# Shaping an antibody interface against a HicB-like antitoxin

The target is a HicB-like antitoxin domain-containing protein, possibly a single domain of it: MAKYTIILEPNDPQEGYTIRVPALPGCVTYGRTKKEALARAKEAIEGFIEGLEKAGEPVPEEITPVEMDTVTV

The starting binder is an antibody Fv: VH: EVQLLESGGGVVQPGGSLRLSCAASGFTRHLRISNWVRQAPGRGLEWVSAIYKISGSIYYADSVKGRFTISRDNSKNTLYLQMNSLRAEDTAVYYCAKNVATPDGGLILFIMLYWGQGTLVTVSS VL: DIVMTQSPLSLPVTPGEPASISCRSSQSLLIPNGINQLDWYLQKPGQSPQLLIYLASNRASGVPDRFSGSGSGTDFTLKISRVEAEDVGVYYCMQTIEAKPTFGQGTRLEIK

Computed backbone of the complex, before any changes:
């Protein structure tokens, strides 16, 4: 089973979370709670990978861990 | 060509139990979320329970929580609903319904596209 | 839970005339990218429900173009530009913004 880093972004005007997957550009989904967003992310990631496989496209793997940092501007 | 077929309905007394099954056939790989939806005679649709394919997350309507258990057997492409402590108000046609992913507006979302024919549960003394 | 309220609950229509069904949610169904997680189903007499409109405005495959969905946030409308006899049935809106979906009460469309 492959692992993918996700980013949970809370939505300012609405309660809820958008999930992005850095290694899978375009794999984005939404849940009203964190728990629901994580559950839907798993379904979205597997569906996105299935779509890549059907299209004959390579499935990106996350070989090196994604890092989080901040800079001051 | 996805086909969903419910079974296991019947007549049962209050307090009794039944187990419903939903067998899926055809190309089922793209199915994501599995649901039970019920409809009491002459009434509207009521969502009952769901199980997510990959995460395994399970959700129940408050009206059935603690009495009904959703489960699955992936090797048989079969969804189950174990119904215990049945009440007269559980009398309904029970539908199996399954979601697919739909990419729209840069998001991957889920729509309840496939429905079975339903199986009737009657809870009566 | 999000409450979905439909009006009218009963809708008699003369064939060839337009029909309009309202659905209101107790909370906004609008998510990022401007998408509303609101679907419409039709249950014809003696049949299982079938998907009619998804994500507020997209027609499901095989649905005639006389059906259209519109609205955003909390207020949604299903329109039939010219009702045909085959359109008889009960129409339901449903939200999926939460993991526990909820249906409206249904609108029974009947031919006068």
């Amino acid at each position: 089973m492959a692992k993918y880093t996700i980013i949970l972004e809370p939505n300012d005007p609405q309660e809820g979370y958008t999930i992005r997957v850095p290694a899978l550009p375009g794999c984005v989904t939404y849940g009203r709670t964190k728990k629901e967003a994580l559950a839907r992310a798993k379904e979205a990631i597997e569906g996105f990978i299935e779509g890549l496989e059907k299209a004959g496209e390579p499935v990106p793997e996350e070989i090196t861990p994604v890092e989080m940092d901040t800079v001051t501007v | 060509e996805v086909q969903l077929l419910e079974s296991g309905g019947g007549v049962v007394q209050p307090g009794g139990s039944l187990r419903l099954s939903c067998a899926a056939s055809g190309f089922t790989r793209h199915l994501r979320i599995s649901n039970w939806v019920r409809q009491a005679p002459g009434r509207g649709l009521e969502w009952v329970s769901a199980i997510y394919k990959i995460s395994g997350s399970i959700y129940y309507a408050d009206s059935v929580k603690g009495r009904f258990t959703i489960s699955r057997d992936n090797s048989k492409n079969t969804l189950y609903l174990q119904m215990n402590s049945l009440r007269a108000e559980d009398t309904a046609v029970y539908y199996c319904a399954k979601n697919v992913a739909t990419p729209d507006g840069g998001l991957i979302l889920f729509i309840m596209l496939y429905w079975g024919q339903g199986t009737l549960v009657t809870v009566s003394s | 839970d999000i409450v979905m309220t439909q009006s009218p609950l009963s809708l008699p229509v003369t064939p060839g005339e337009p029909a309009s069904i309202s659905c209101r949610s107790s909370q906004s169904l609008l998510i990022p990218n401007g998408i509303n997680q609101l679907d419409w189903y039709l249950q014809k007499p003696g049949q299982s429900p079938q998907l009619l409109i998804y994500l507020a405005s997209n027609r499901a495959s095989g649905v005639p173009d006389r059906f259209s969905g519109s609205g955003s946030g909390t207020d949604f409308t299903l329109k039939i530009s010219r009702v045909e006899a085959e359109d008889v049935g009960v129409y339901y809106c449903m939200q999926t913004i939460e993991a526990k979906p909820t249906f409206g009460q249904g609108t029974r469309l009947e031919i006068k």

The site spans a helical face, running from target E36 to E53, and a neighboring strand carrying V28, T29 and Y30. Binder residues are marked HC (heavy chain) or LC (light chain) and numbered sequentially along each chain. Unmarked residues belong to the target.

CDR-H1 offers arginines to the helix's glutamates, CDR-H2 lies across A39 to E46, and CDR-H3 reaches between helix and strand. The light chain meets Y30, R32, E36 and R40.

All structures and outcomes here are computed by prediction rather than measured. Each candidate is made from, and compared with, the best design so far, called the baseline.

## The loops around the helix

The HC G105R variant, set against the starting design, is predicted to be a stronger binder. Neither glycine nor arginine makes a lasting target contact from this CDR-H3 position. Elsewhere, HC R32 settles against E43, and LC A99 loses its backbone hydrogen bond to E36. Arginine might restrain the loop or complement the acidic site from a distance, but the contacts do not establish a cause. HC G105R enters the baseline.

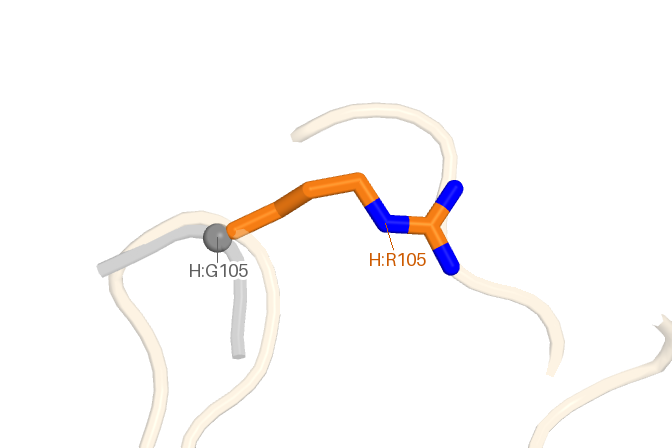
HC G105R, with the old side chain in gray and the new in orange; target residues, blue in these close-ups, are too distant to appear here. The close-ups each come from a single predicted structure, whose polar contacts are dashed; the discussion ignores those that don't recur across predictions.

Predicted binding after HC S55N, HC F110Y, LC Q27Y and LC L30F is far weaker. In the baseline, HC S55 lies against A39 and K42, HC F110 rests on R40, E43 and A44, LC Q27 hydrogen-bonds to R32, and LC L30 grazes Q14. Every replacement adds bulk, which could crowd the interface. However, the candidate cannot be placed reliably on the target, and no single change can be blamed.

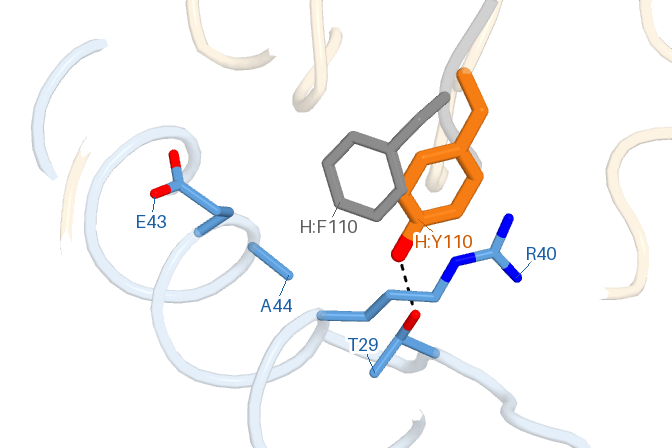
HC F110Y beside target T29, R40, E43 and A44.

For HC Y52S, LC S28V, LC P32K and LC T96F together, the computed verdict is a severely impaired binder. The candidate loses the HC Y52 ring that covers A39, R40 and E43, and the LC P32 ring against Y30. It also enlarges LC T96, whose backbone bonds to R40, and alters LC S28 on the fringe of R32. No dependable binding arrangement emerges to separate these effects.

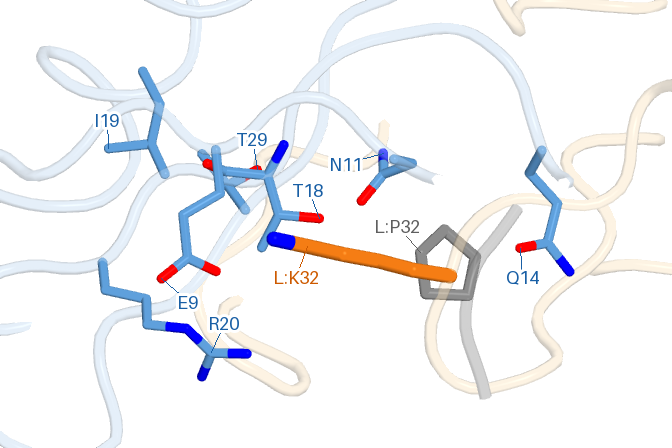
LC P32K, laid onto the baseline pose, near target residues including N11, Q14 and T18.

The HC Y52F variant is expected to gain affinity. This CDR-H2 replacement removes only a hydroxyl, and the ring still covers A39, R40 and E43. The tyrosine hydrogen-bonded to R40 in the starting design but no longer does so in the baseline, so phenylalanine plausibly keeps the useful surface while shedding an unsatisfied polar group. The LC A99 backbone bond to E36 also returns. HC Y52F is carried forward.

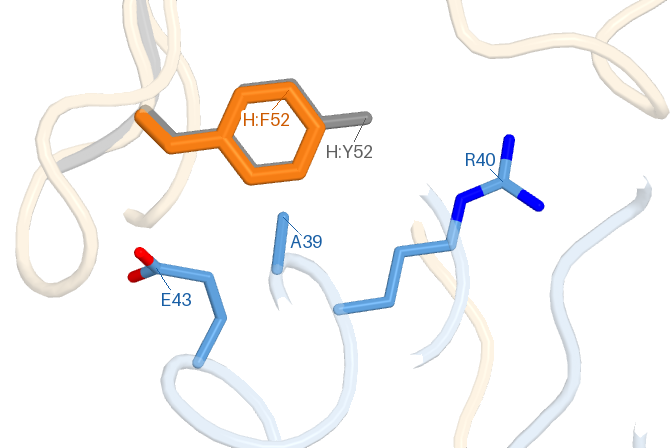
HC Y52F against target A39, R40 and E43.

Put simply, HC F110H makes the modelled binder stick less tightly. Phenylalanine at this CDR-H3 position sits firmly on R40, E43 and A44, whereas histidine only brushes them. HC R32 also loses its packing against E46, and HC I108 against F48. Charged residues have nonpolar stretches in their side chains, and a smaller, more polar ring probably covers these less well.

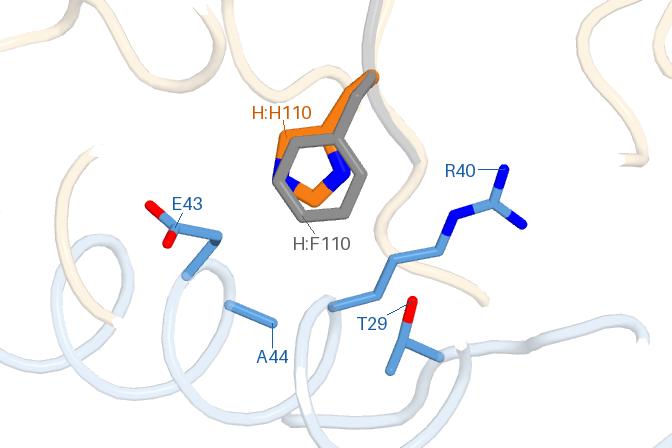
HC F110H with target T29, R40, E43 and A44.

A candidate carrying HC R32D, HC F52D, HC L107Y and LC I97Y is predicted to be a far weaker binder than the baseline. HC R32 had formed a salt bridge with E50, and HC F52 had covered E43, so both aspartates bring negative charge toward glutamates. The tyrosines enlarge HC L107, against V28, and LC I97, against Y30 and R32. Repulsion and crowding are both plausible, but the candidate's position is too uncertain to distinguish them.

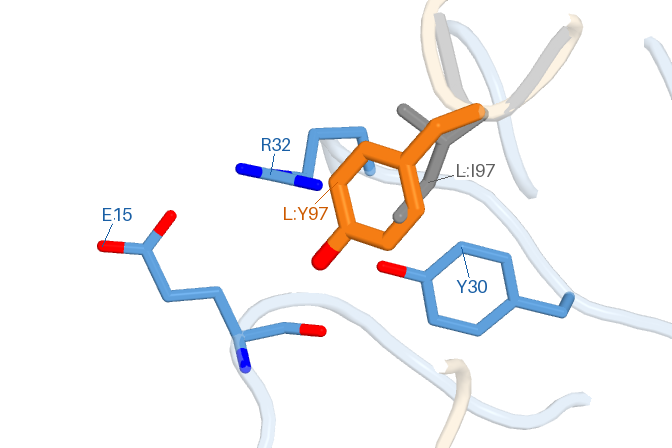
LC I97Y, laid onto the baseline pose, near target E15, Y30 and R32.

Computed binding after HC S55L is far weaker. Leucine touches A39 and K42 as serine does, but the backbone hydrogen bond to E43 disappears, along with the packing of HC F52 on E43. A salt bridge from HC R29 to E50 and a contact from HC L107 to T29 appear without making up the loss. The larger side chain likely pushes CDR-H2 out of its close fit to the helix.

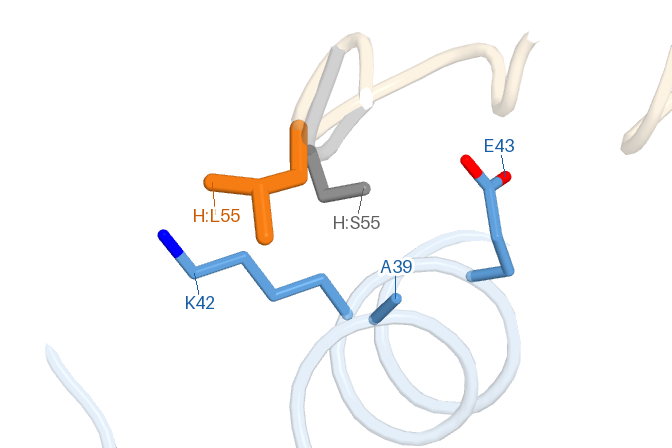
HC S55L beside target A39, K42 and E43.

For the neighboring replacement HC I54V, the predicted verdict is a roughly equivalent binder. Valine keeps the contacts with K42, E43 and E46 and the backbone bond to E43, suggesting that isoleucine's extra carbon is dispensable. HC R32 and HC K53 gain salt bridges to E46 with no clear benefit. The baseline keeps isoleucine.

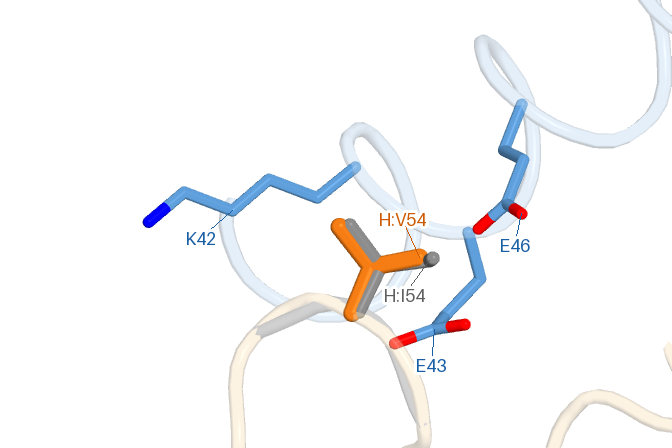
HC I54V against target K42, E43 and E46.

## The strand and its surroundings

With HC L107V, HC F110M, LC L30Y and LC A99I, the binder is expected to lose much of its affinity. HC V107 touches both V28 and T29, and LC Y30 makes fuller contact with Q14. However, HC M110 retains E43 while losing R40 and A44, and LC I99 touches E36 without the former backbone bond. Loss of the HC F110 ring is a reasonable suspect, given the histidine result, although this candidate does not isolate it.

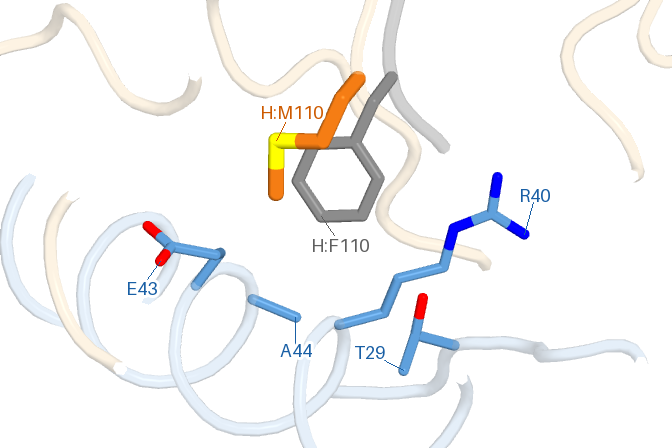
HC F110M with target T29, R40, E43 and A44.

HC I108L makes the binder hold the target less tightly in the prediction. Both isomers form a backbone-to-backbone hydrogen bond with V28 and a backbone bond to T29, and both touch A44 and F48. Leucine, however, loses the contact with C27. Since size and hydrophobicity hardly change, branching near the backbone appears to suit this space between strand and helix.

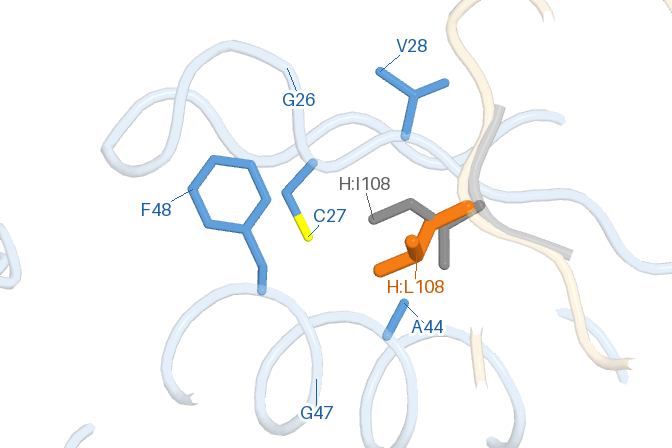
HC I108L among target residues including C27, V28, A44 and F48.

The LC L30G variant, set against the baseline, is predicted to bind about equally well. Leucine at this CDR-L1 position only skims Q14, as does glycine. Removing the whole side chain at no clear cost suggests that it contributes little to the interface. The replacement is not retained.

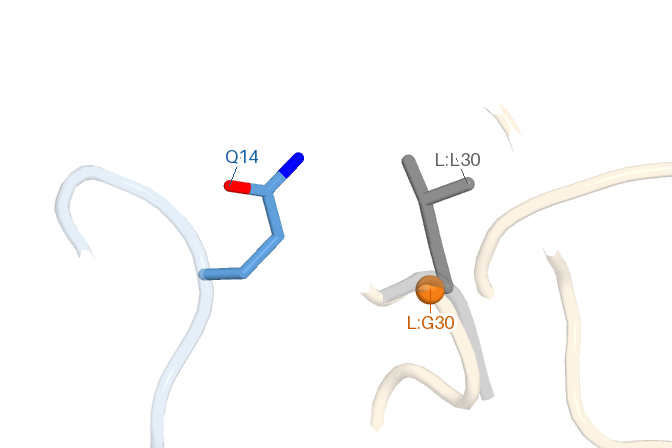
LC L30G near target Q14.

Modelled binding after HC Y59A, HC G106P, LC I31V and LC P32V is far weaker. The candidate removes the HC Y59 ring from E36 and stiffens CDR-H3 at HC G106, beside V28. It also alters LC I31, against Y30, and LC P32, against N11 and Y30. Moving prolines in and out can reshape loops, but without a trustworthy model of the complex the cause remains open.

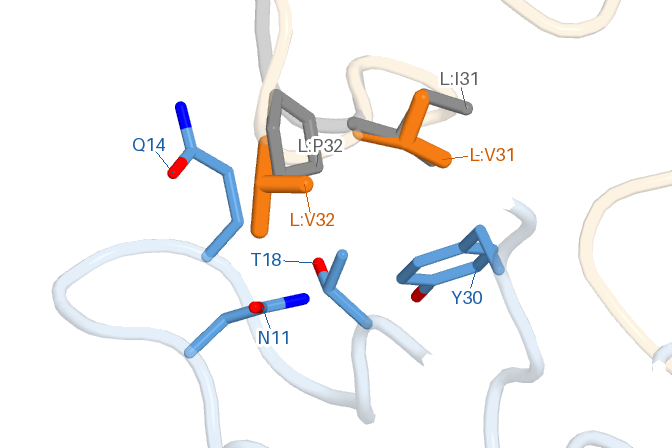
LC P32V and LC I31V, laid onto the baseline pose, near target N11, Q14, T18 and Y30.

For HC R29Y, HC F52D, HC Y59Q and LC I31P, the computed verdict is a greatly impaired binder. Tyrosine cannot reproduce the salt bridges from HC R29 to E46 and E53, and aspartate again displaces the HC F52 ring near E43. The residues that lay against E36 and Y30 change as well. The prediction settles on no convincing placement, so the loss belongs to the combination.

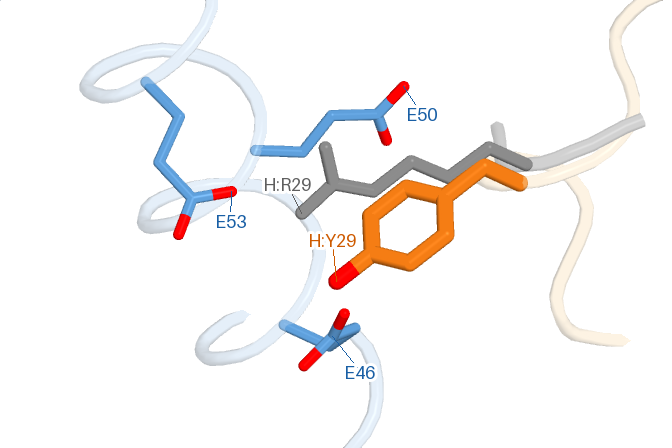
HC R29Y, laid onto the baseline pose, near target E46, E50 and E53.

The candidate with HC I54L, HC S57D, LC L30I and LC I97R is expected to lose affinity sharply. HC L54 preserves the isoleucine's contacts, HC D57 comes closer to A39, and LC I30 remains marginal to Q14. LC R97 hydrogen-bonds to the Q14 backbone, giving up the packing on Y30 and R32 and the backbone bond to R40. Meanwhile HC F52 loses E43, and HC S55 loses K42 and its bond to E43. Both chains are disturbed, so the responsible replacement is unclear.

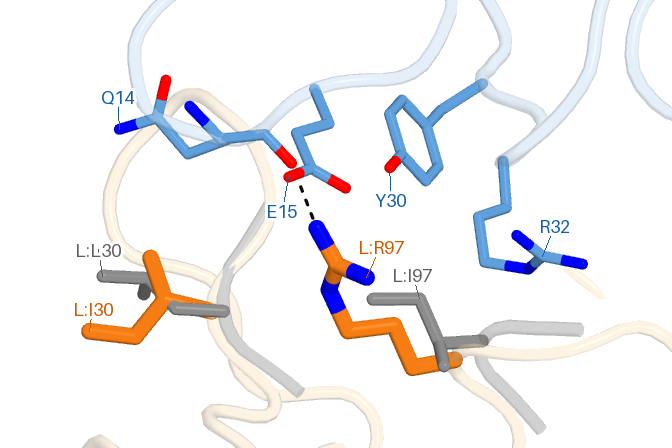
LC I97R and LC L30I near target Q14, E15, Y30 and R32.

HC G106S leaves the binder sticking less tightly in the model. Either residue makes only glancing contact with V28. HC I108 loses F48, while HC L107 gains T29 and HC F27 gains target K54. These shifts give no clear explanation, though CDR-H3 may need a backbone shape that glycine adopts most easily.

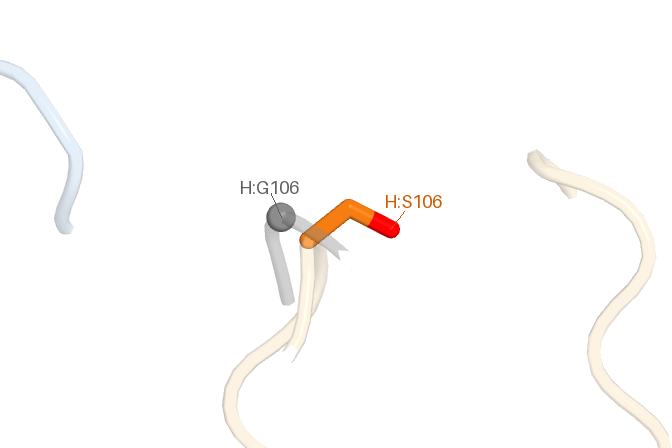
HC G106S, with no target residue close enough to be drawn.

The LC I31M variant is predicted to be a far weaker binder than the baseline. Methionine still meets Y30, LC E98 gains a salt bridge to R32, and HC I108 loses F48. Such modest changes do not account for so large a drop. One possibility is that the branched isoleucine supports CDR-L1 against Y30 better than a flexible, unbranched chain does.

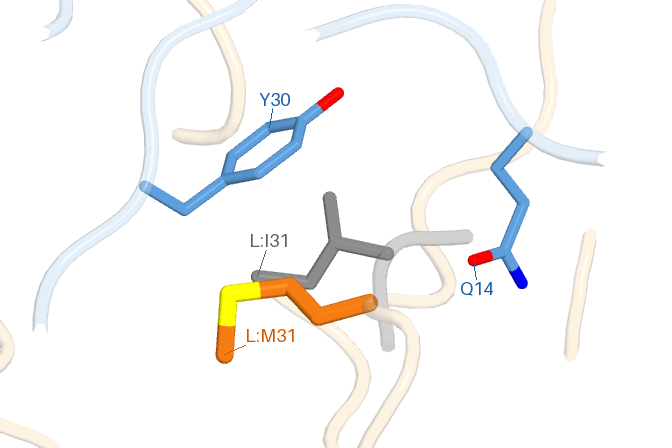
LC I31M beside target Q14 and Y30.

Predicted binding after HC I54V, HC P103R, LC S28D and LC Q37M is stronger. HC V54 keeps its helix contacts. HC R103 hydrogen-bonds to the G26 backbone, where proline had no lasting contact, and LC M37 lies against Y30, which glutamine scarcely reached. LC D28 only grazes R32, as serine did, though its charge is complementary. HC R29 gains a salt bridge to E50, while HC I108 loses F48 and LC P32 loses Y30.

Since HC I54V alone made little difference, the new contacts with G26 and Y30 are plausible contributors, but neither is tested separately. All four replacements enter the baseline.

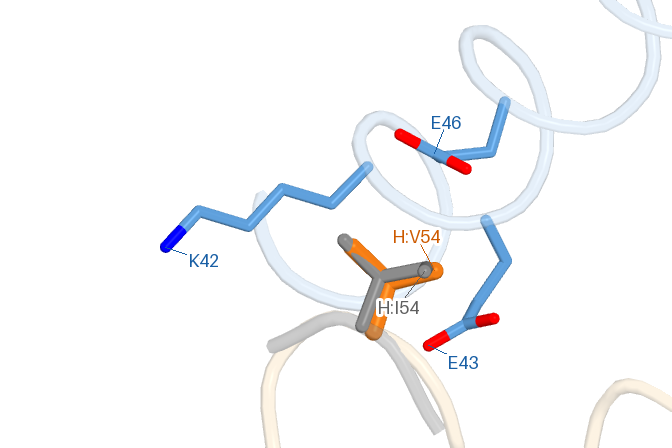
HC I54V in this candidate, against target K42, E43 and E46.

## The resulting complex

The best design carries HC Y52F, HC I54V, HC P103R, HC G105R, LC S28D and LC Q37M. It is predicted to bind far better than the starting design, and its interface is modelled with confidence.

Its sequence is: VH: EVQLLESGGGVVQPGGSLRLSCAASGFTRHLRISNWVRQAPGRGLEWVSAIFKVSGSIYYADSVKGRFTISRDNSKNTLYLQMNSLRAEDTAVYYCAKNVATRDRGLILFIMLYWGQGTLVTVSS VL: DIVMTQSPLSLPVTPGEPASISCRSSQDLLIPNGINMLDWYLQKPGQSPQLLIYLASNRASGVPDRFSGSGSGTDFTLKISRVEAEDVGVYYCMQTIEAKPTFGQGTRLEIK

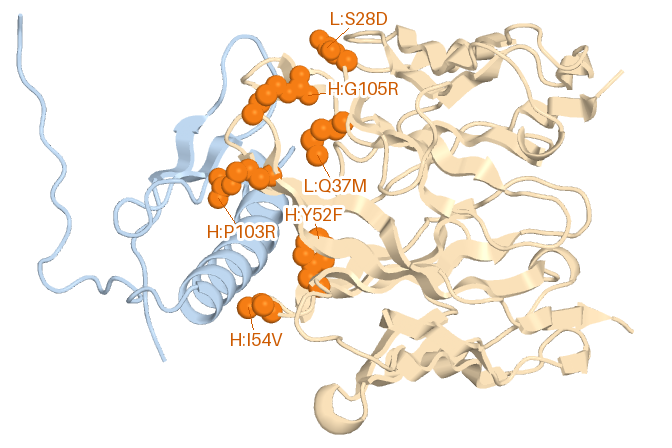
The final complex, with the target in pale blue, the binder in pale orange and side chains that differ from the start as orange spheres.

## What this target asks of a binder

On the helix, the predictions favor nonpolar aromatic rings at HC 52 and HC 110, covering the surface around R40 and E43. They favor a small residue at HC 55, preserving the backbone bond to E43, while HC 54 accepts isoleucine or valine. Arginines at HC 29 and HC 32 complement E50, although they were changed only within combinations.

Along the strand, the predictions favor isoleucine at HC 108, whose backbone pairs with V28, glycine at HC 106, and isoleucine at LC 31 against Y30. Arginine at HC 105 helps without a lasting contact. Arginine at HC 103, methionine at LC 37 and aspartate at LC 28 are supported only as part of a group, and LC 30 can do without its side chain.

The predictions argue against bulk at HC 55, a smaller polar ring at HC 110 and, less directly, acidic residues facing the helix's glutamates. They also caution against treating hydrophobic residues as interchangeable: at HC 108 and LC 31, similar size is not enough to preserve predicted binding.